Interviewer: The target is an SNF2-related protein from Pseudoflavonifractor phocaeensis, possibly a single domain of it: MGKSHEAMLVINQKWLEGCSRILLVIPNADLLHQWTEMLERFYTVPYVVLTSRKEWQIHSTSDHPNAFIQDAIVITTYDFAADNEEAAKVVNWDLTVFEEANALSPVYQEDNKQAKALKRIAGDSFKLLLTGTPIE

The starting design is an 82-residue minibinder: SRMRRVFAFISQILWRIANSISEEELSKLKSSLESIIKLYEEGESREAVVRFARNLLDELEKYVEDDPRLKKLIDRLKEALA

Computed backbone of the complex, before any changes:
Amino acid sequence: MGKSHEAMLVINQKWLEGCSRILLVIPNADLLHQWTEMLERFYTVPYVVLTSRKEWQIHSTSDHPNAFIQDAIVITTYDFAADNEEAAKVVNWDLTVFEEANALSPVYQEDNKQAKALKRIAGDSFKLLLTGTPIE
Amino acid sequence: SRMRRVFAFISQILWRIANSISEEELSKLKSSLESIIKLYEEGESREAVVRFARNLLDELEKYVEDDPRLKKLIDRLKEALA
């Protein structure tokens, strides 16, 4: 079961408490099915996948062009979020969840522009850091 | 809001079926959702918005016949709209 199941319990609890701006950042799209399968078992919280331009187009409209603004859990990757930082950081996230959060540690990746972008996106949100980071 | 969550679930369904339908079909379904959202935001009556959303859910059923999870989700959304 592991950390992702525990994270889902935290996410669901925050959602029930009225948090509606929740970002889940995974290392790559290969992990999507693990998360979407868990979310779909409960059907209590909708999710939106934003890992590509096609998905952006599915979840945005001319009147609502920023696909990160959703009444759903937004699932994205480190790459996609960093590449779209300006859109992601305007959201006042209630909760940001980072799988494999050691990618955000400055000790391991001092020149990592991606990690800096993700930290700016997360801002003052409540942060849940999963798996493998000794610092966070 | 409850209606925005229904819209998000519909968007989730569109994502789930996007690779199994044509771009033209996806565009038509997406345009339908956009129209309903716009009516909702412009203050159209709840009864009318609900009717349009239910009609879109009926149409979506055609695309999820082989997916019992998505069929169950659609049924739950129709119940939530009742």
């Amino acid at each position: 079961m592991g950390k992702s199941h525990e994270a889902m319990l935290v996410i669901n609890q925050k959602w029930l408490e009225g948090c509606s701006r929740i970002l889940l950042v995974i290392p790559n799209a290969d992990l999507l099915h693990q998360w979407t399968e868990m979310l779909e078992r409960f059907y209590t919280v909708p999710y939106v996948v934003l890992t590509s331009r096609k998905e952006w187009q599915i979840h945005s409209t001319s009147d609502h062009p920023n696909a990160f603004i959703q009444d759903a859990i937004v699932i994205t990757t480190y790459d996609f979020a960093a590449d779209n930082e300006e859109a992601a950081k305007v959201v006042n996230w209630d909760l940001t969840v980072f799988e494999e959060a050691n990618a955000l540690s400055p000790v391991y990746q001092e020149d990592n522009k991606q990690a800096k972008a993700l930290k700016r996106i997360a801002g003052d949100s409540f942060k849940l850091l999963l798996t493998g980071t000794p610092i966070e | 809001s409850r209606m925005r969550r229904v819209f998000a679930f519909i968007s989730q369904i569109l994502w789930r079926i996007a690779n199994s339908i044509s771009e033209e079909e996806l565009s038509k379904l997406k345009s339908s959702l956009e129209s309903i959202i716009k009516l909702y935001e412009e203050g159209e009556s709840r009864e009318a918005v609900v009717r349009f959303a239910r009609n879109l859910l009926d149409e979506l059923e055609k695309y999820v016949e082989d997916d019992p999870r998505l069929k169950k989700l659609i049924d739950r959304l129709k119940e939530a709209l009742a």

Where do they meet?

Designer: Binder helix 1 lies along target Val45, Pro46 and Tyr47, helix 2 meets the target's stretch from Gln57 to His64, and helix 4 reaches target Glu37, Glu40 and Tyr43. All structures and binding effects here are computed, not measured. Each mutant is compared with the template, the best design so far, and every swap is in the binder.

Interviewer: Is predicted binding worse or better with F9Q and A18R?

Designer: Far worse. In helix 1, Phe9 rests on target Val45 and Pro46, while Gln9 keeps only the proline. Arg18 merely grazes target Lys54, and binder Asn19 loses its hydrogen bond to that lysine. Losing the ring or adding a like charge could be responsible.

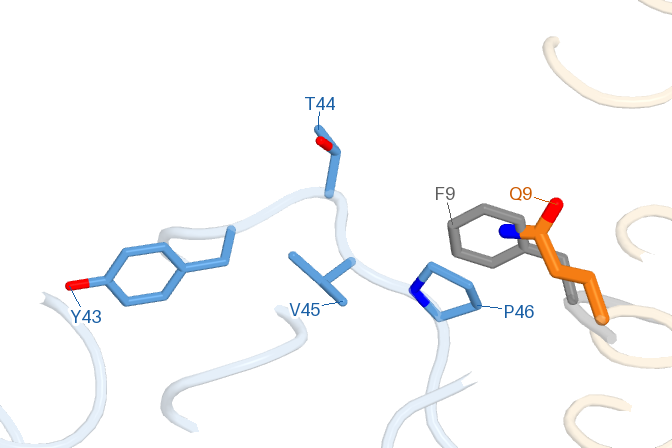
F9Q near target Val45 and Pro46, with the old side chain gray, the new one orange and target residues blue. These views use one predicted model apiece and draw its polar contacts as dashes; the text follows the consensus of the predictions, so the two can differ.

Interviewer: Claim: the F9M, K30Q mutant binds better than the template. Agree or disagree?

Designer: Disagree; it's predicted to bind far worse, with no reliable placement on the target. Met9 lacks the flat ring, and Gln30 may be too short to replace Lys30, which hydrogen-bonds from helix 2 to the backbone of target Gln57, Ile58 and Ser60.

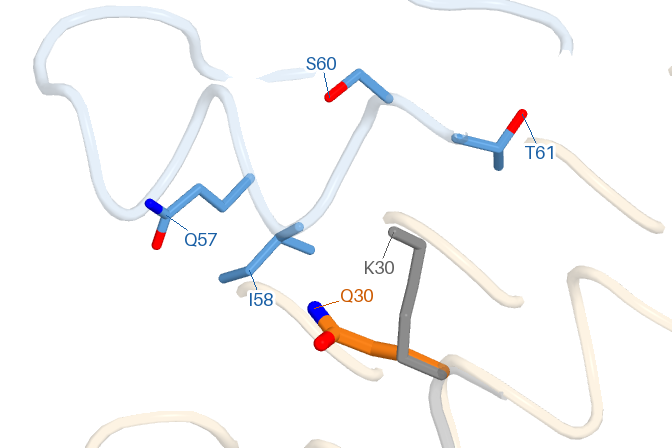
K30Q, overlaid on the template's pose, near target Gln57, Ile58 and Ser60.

Interviewer: Are S11V and E41I gain-of-affinity swaps?

Designer: No, predicted affinity falls sharply, and the binding mode is uncertain. Binder Ser11 and Glu41 hydrogen-bond to target His59 and His64, respectively. Neither hydrocarbon replacement can do that.

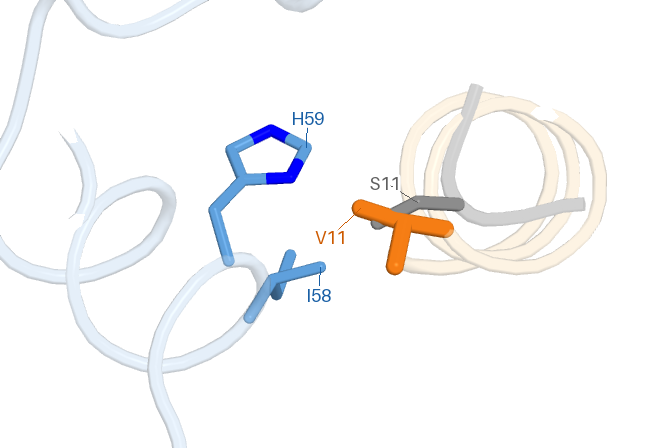
S11V beside target Ile58 and His59.

Interviewer: Does binding weaken or strengthen with F9H and R69Y?

Designer: It weakens greatly in the prediction, which finds no dependable complex. Histidine is smaller and more polar than Phe9. In helix 4, neutral tyrosine cannot reproduce Arg69's salt bridges with target Glu37 and Glu40.

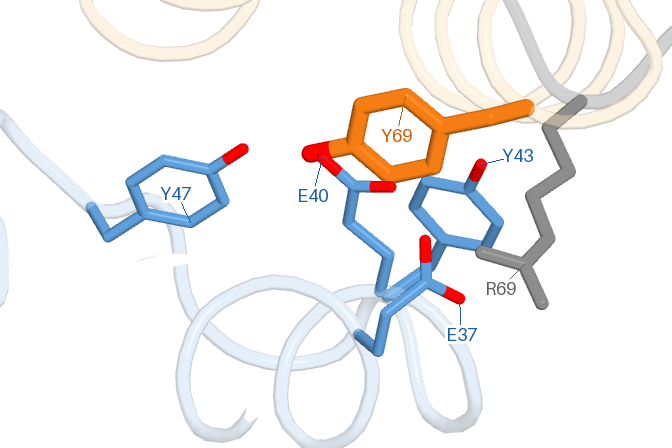
R69Y, overlaid on the template's pose, near target Glu37 and Glu40.

Interviewer: Suppose I claim that E41S with L73V beats the template.

Designer: I disagree; predicted binding is far worse, and the pose is unresolved. Serine probably cannot reach target His64 as binder Glu41 does. Valine shortens Leu73, which leans from helix 4 onto target Tyr43.

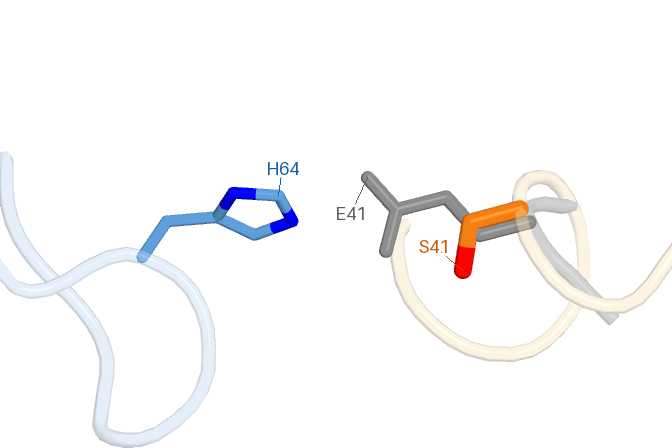
E41S, overlaid on the template's pose, near target His64.

Interviewer: Do Q12F and K38Q raise affinity?

Designer: No, they're predicted to lower it steeply, leaving no credible arrangement. Binder Gln12 lies against target Tyr47 and hydrogen-bonds to its backbone, which phenylalanine's side chain cannot do. Lys38 only brushes target Asp63, so I suspect Q12F more, without proof.

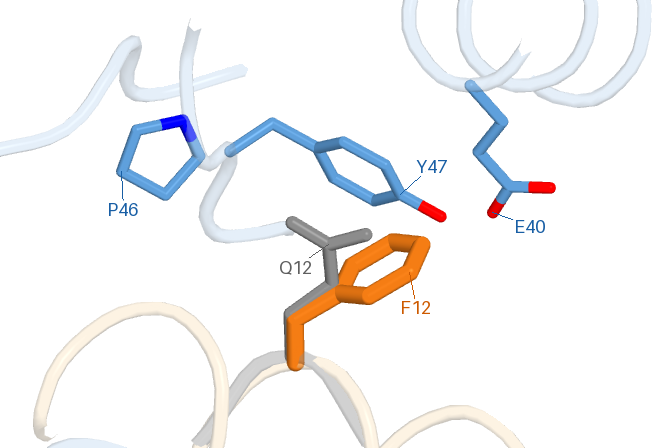
Q12F, overlaid on the template's pose, near target Pro46 and Tyr47.

Interviewer: Worse or better with R5M and A18R?

Designer: Far worse, as predicted, with no settled pose. Binder Arg5 lies on target Trp15, and methionine removes a charge that aromatic rings can attract. Arg18 again replaces a tiny side chain near target Lys54, so either swap could matter.

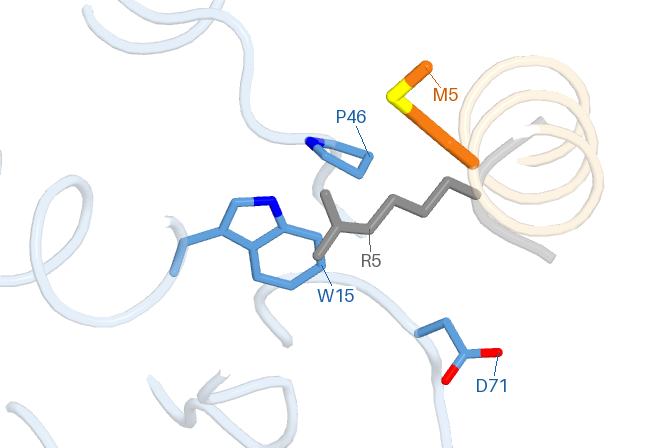
R5M near target Trp15, Pro46 and Asp71.

Interviewer: Claim: F9R with L73V makes a better binder. Agree?

Designer: Disagree; it's expected to bind far worse and can't be placed with confidence. Arginine brings charge where Phe9 covers the nonpolar target Val45 and Pro46. Val73 again offers less reach toward target Tyr43.

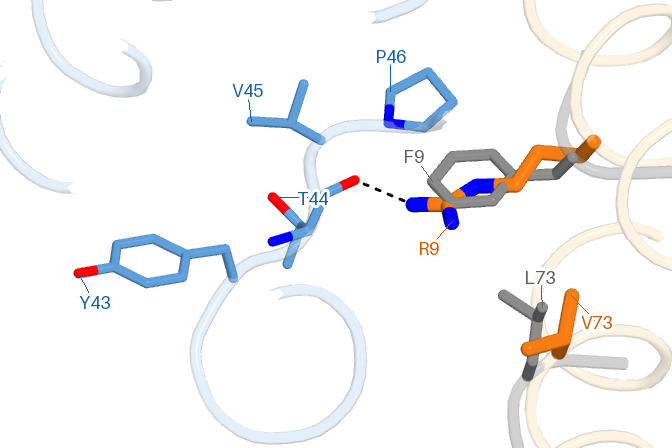
F9R and L73V by target Tyr43, Thr44, Val45 and Pro46.

Interviewer: Is there an affinity gain from E23A and L73N?

Designer: No, predicted affinity is about unchanged. Binder Glu23 only skims target Lys54, and Ala23 makes no lasting contact. Asn73 lets go of target Tyr43, so that packing looks dispensable. This makes the partner swaps likelier culprits in the L73V mutants, though valine could carry its own cost.

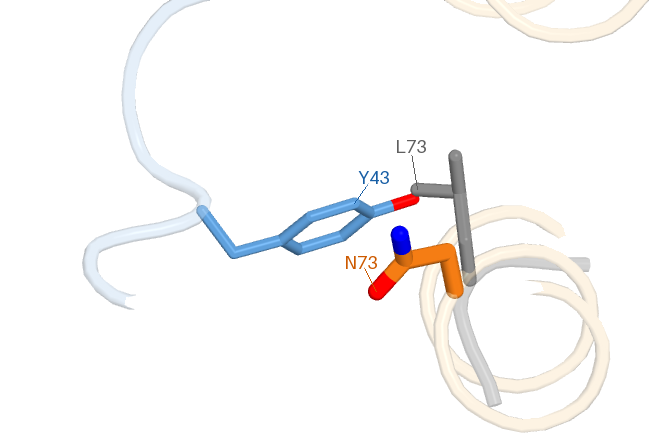
L73N near target Tyr43.

Interviewer: Do A8M and E23D make binding worse or better?

Designer: Far worse by prediction, without a trustworthy pose. Binder Ala8 sits against target Pro46, where methionine may not fit. Position 23 has just tolerated alanine, which points toward crowding at position 8.

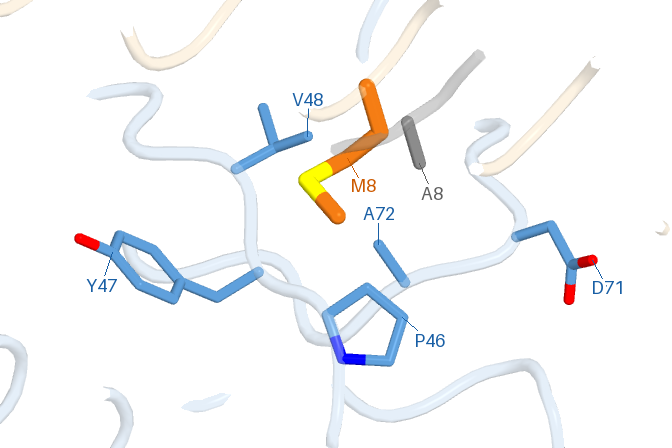
A8M near target Pro46, Tyr47 and Asp71.

Interviewer: The F9M, E34T mutant outbinds the template: agree or disagree?

Designer: Disagree; modelled binding is far worse, and no clear pose emerges. Flexible methionine again replaces the ring over target Pro46. Threonine shortens and neutralizes Glu34, which rests on target Thr61 from helix 2. Their effects can't be separated.

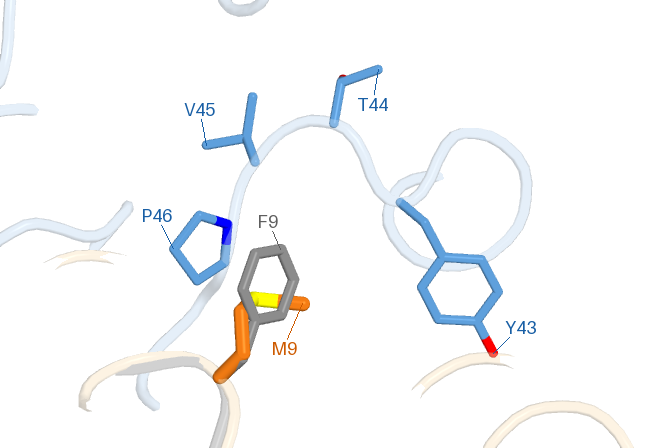
F9M, overlaid on the template's pose, near target Val45 and Pro46.

Interviewer: Are A8V and L26Q affinity-enhancing?

Designer: No, they reduce predicted affinity. Val8 still meets target Pro46, and Gln26 still meets target Ile58 as Leu26 does, so the contacts don't explain it. Extra bulk at 8 or polarity at 26 might.

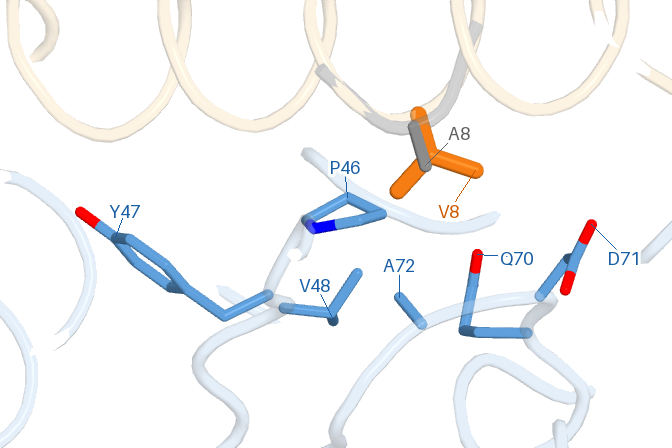
A8V near target Pro46, Tyr47 and Asp71.

Interviewer: Is binding worse or better with R69Y and L73W?

Designer: The prediction is far worse, with the binder's position in doubt. Tyr69 again removes the charge facing target Glu37 and Glu40, while Trp73 adds a large ring where leucine meets target Tyr43.

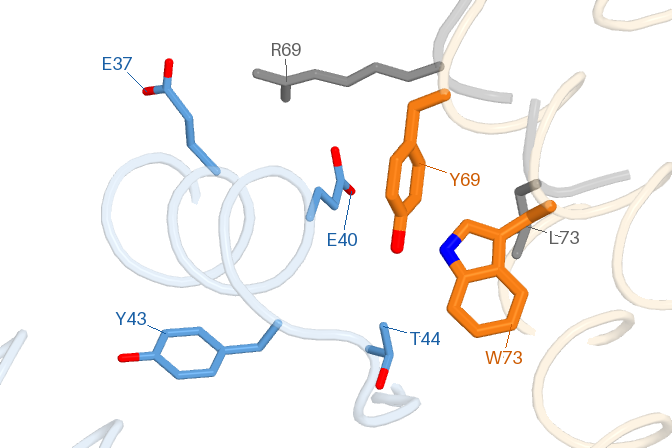
R69Y and L73W near target Glu37, Glu40 and Tyr43.

Interviewer: Claim: R4G with F9Y improves on the template. Your view?

Designer: Disagree; predicted binding is about equal. Gly4 gives up most of Arg4's contact with target Asp71. Tyr9 loses target Val45 but stays on Pro46 and hydrogen-bonds to the Thr44 backbone. Binder Arg69 trades its salt bridge with target Glu37 for hydrogen bonds to target His33 and Thr36. A six-membered aromatic ring may be what position 9 needs.

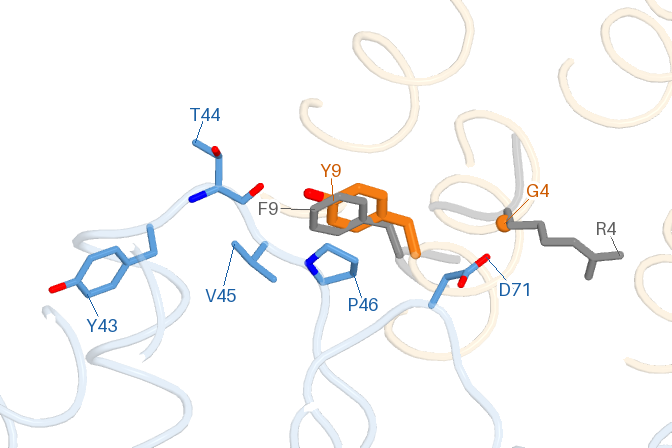
F9Y and R4G near target Thr44, Pro46 and Asp71.

Interviewer: Do A8M and R69I bring a gain in affinity?

Designer: No, computed affinity drops heavily, and there is no convincing pose. Met8 may again crowd target Pro46, and Ile69 cannot form salt bridges with the target's glutamates.

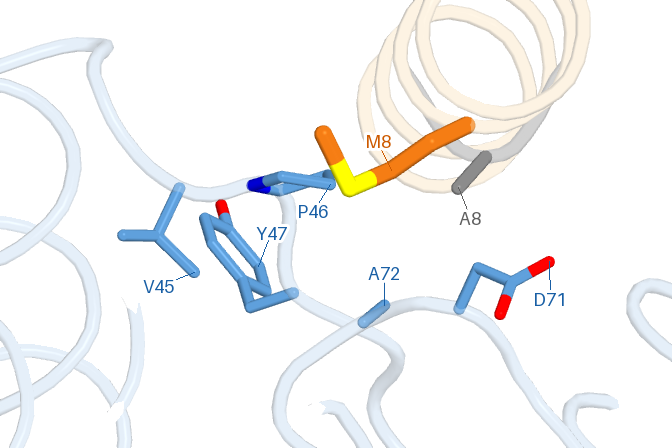
A8M, overlaid on the template's pose, near target Val45, Pro46 and Tyr47.

Interviewer: Is binding worse or better with W15Y and E34D?

Designer: Predicted binding is better, and this mutant becomes the template. In helix 1, Tyr15 keeps the tryptophan's packing on target Tyr47, Val49 and Glu55, but loses the Thr36 contact and the Glu55 hydrogen bond. Asp34 stays on target Thr61. Binder Lys38 gains a salt bridge with target Asp63, and binder Arg16 now packs against target Glu40. Smaller side chains may let the helices settle closer, though neither swap can claim the credit alone.

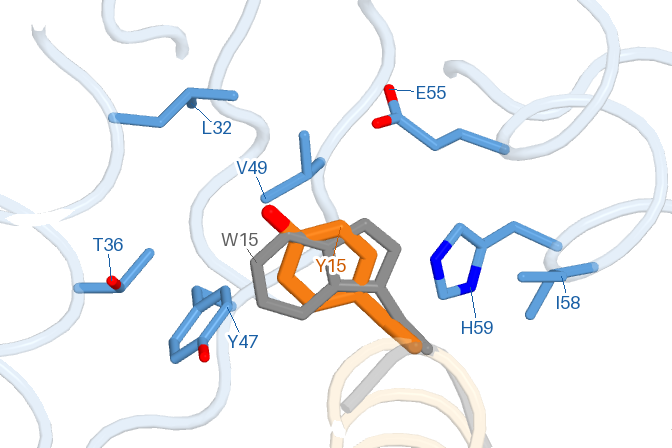
W15Y among target Thr36, Tyr47, Val49 and Glu55.

Interviewer: Claim: adding K28R and I37V gives a better binder. Agree or disagree?

Designer: Agree, it's predicted to bind better, and both helix 2 swaps join the template. Position 28 makes no steady contact before or after. Unlike Ile37, Val37 lightly touches target Thr61, Asp63 and His64. Binder Asp34 gains hydrogen bonds to target Ser62, and binder Ser1's backbone bonds to target Asp71, while the Lys38 salt bridge and Lys30's bond to target Ile58 disappear. Any benefit seems indirect, perhaps a small shift of the helix.

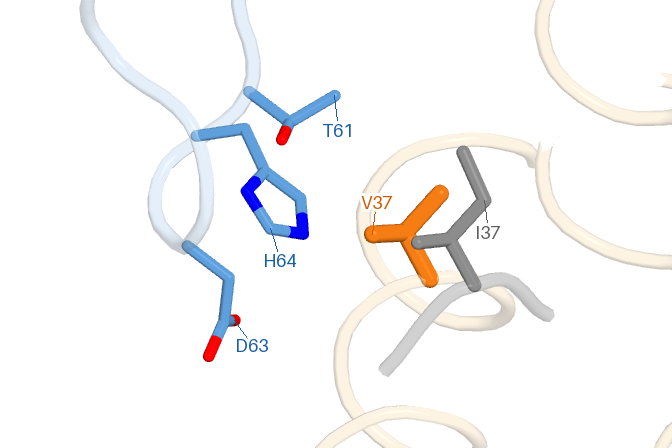
I37V near target Thr61, Asp63 and His64.

Interviewer: Are Y15W and Y63V gain-of-affinity swaps?

Designer: No, predicted affinity is far lower, with no secure pose. Tryptophan returns where Tyr15 meets target Tyr47, Val49 and Glu55, yet the starting design accommodates it. Binder Tyr63, in helix 3, has no steady target contact, so shrinking it may disturb the binder's own fold.

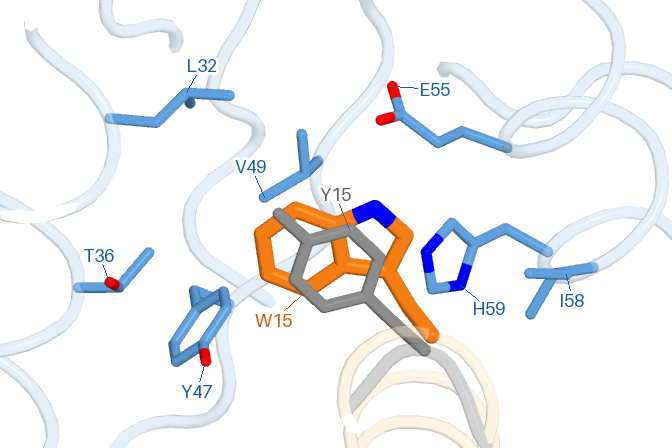
Y15W, overlaid on the template's pose, near target Tyr47, Val49 and Glu55.

Interviewer: Worse or better with R4Q and R69K?

Designer: Predicted to be far worse. Position 4 only grazes target Asp71 either way. Lys69 keeps the charge but hardly reaches target Glu37 and Glu40, losing the salt bridges, and binder Asp34 loses its bonds to target Ser62. Arginine's longer reach and broad charged tip probably matter.

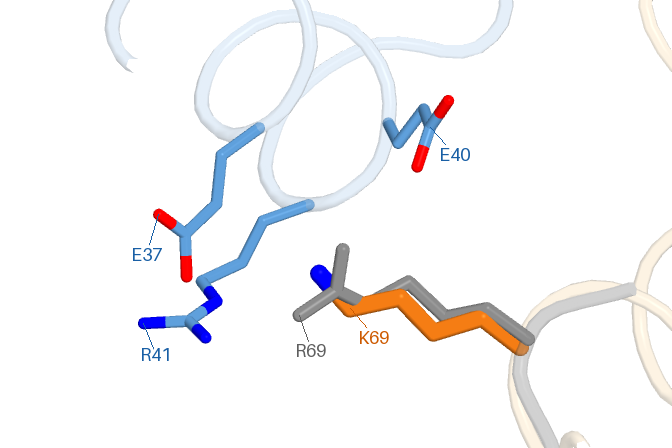
R69K near target Glu37, Glu40 and Arg41.

Interviewer: Which design is best overall?

Designer: The one carrying W15Y, K28R, E34D and I37V, predicted to bind far better than the start, with a confidently modelled interface: SRMRRVFAFISQILYRIANSISEEELSRLKSSLDSIVKLYEEGESREAVVRFARNLLDELEKYVEDDPRLKKLIDRLKEALA

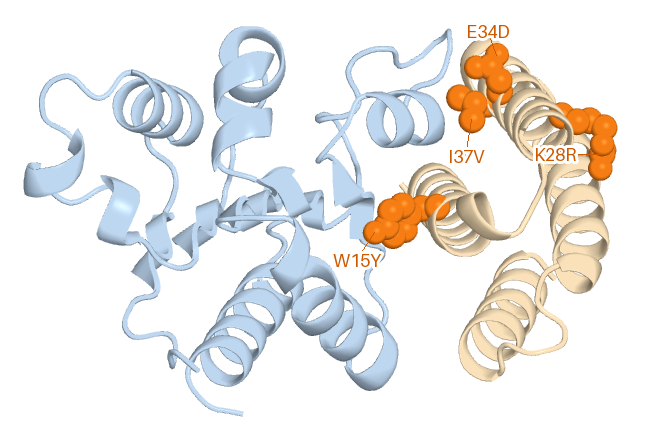
The final complex, with the target pale blue, the binder pale orange and side chains that differ from the start as orange spheres.

Interviewer: What does this target want from a binder?

Designer: Paired swaps make single assignments tentative. On helix 1, the predictions favor small Ala8 and phenylalanine or tyrosine at 9 against target Pro46, with Tyr15 over target Tyr47 and Val49. They favor keeping Arg5 on target Trp15, Ser11 bonded to target His59, and Gln12 bonded to the target Tyr47 backbone.

On helix 2, they favor polar partners for the target's Ser60 to His64 loop, namely Lys30, Asp34 and Glu41, alongside compact Val37. On helix 4, they favor arginine at 69 facing target Glu37 and Glu40. Binder positions 4, 23 and 73 tolerate some change.

They disfavor bulk at 8, small or flexible replacements for the ring at 9, arginine at 18, hydrocarbons in place of hydrogen-bonding side chains, and even lysine in place of Arg69.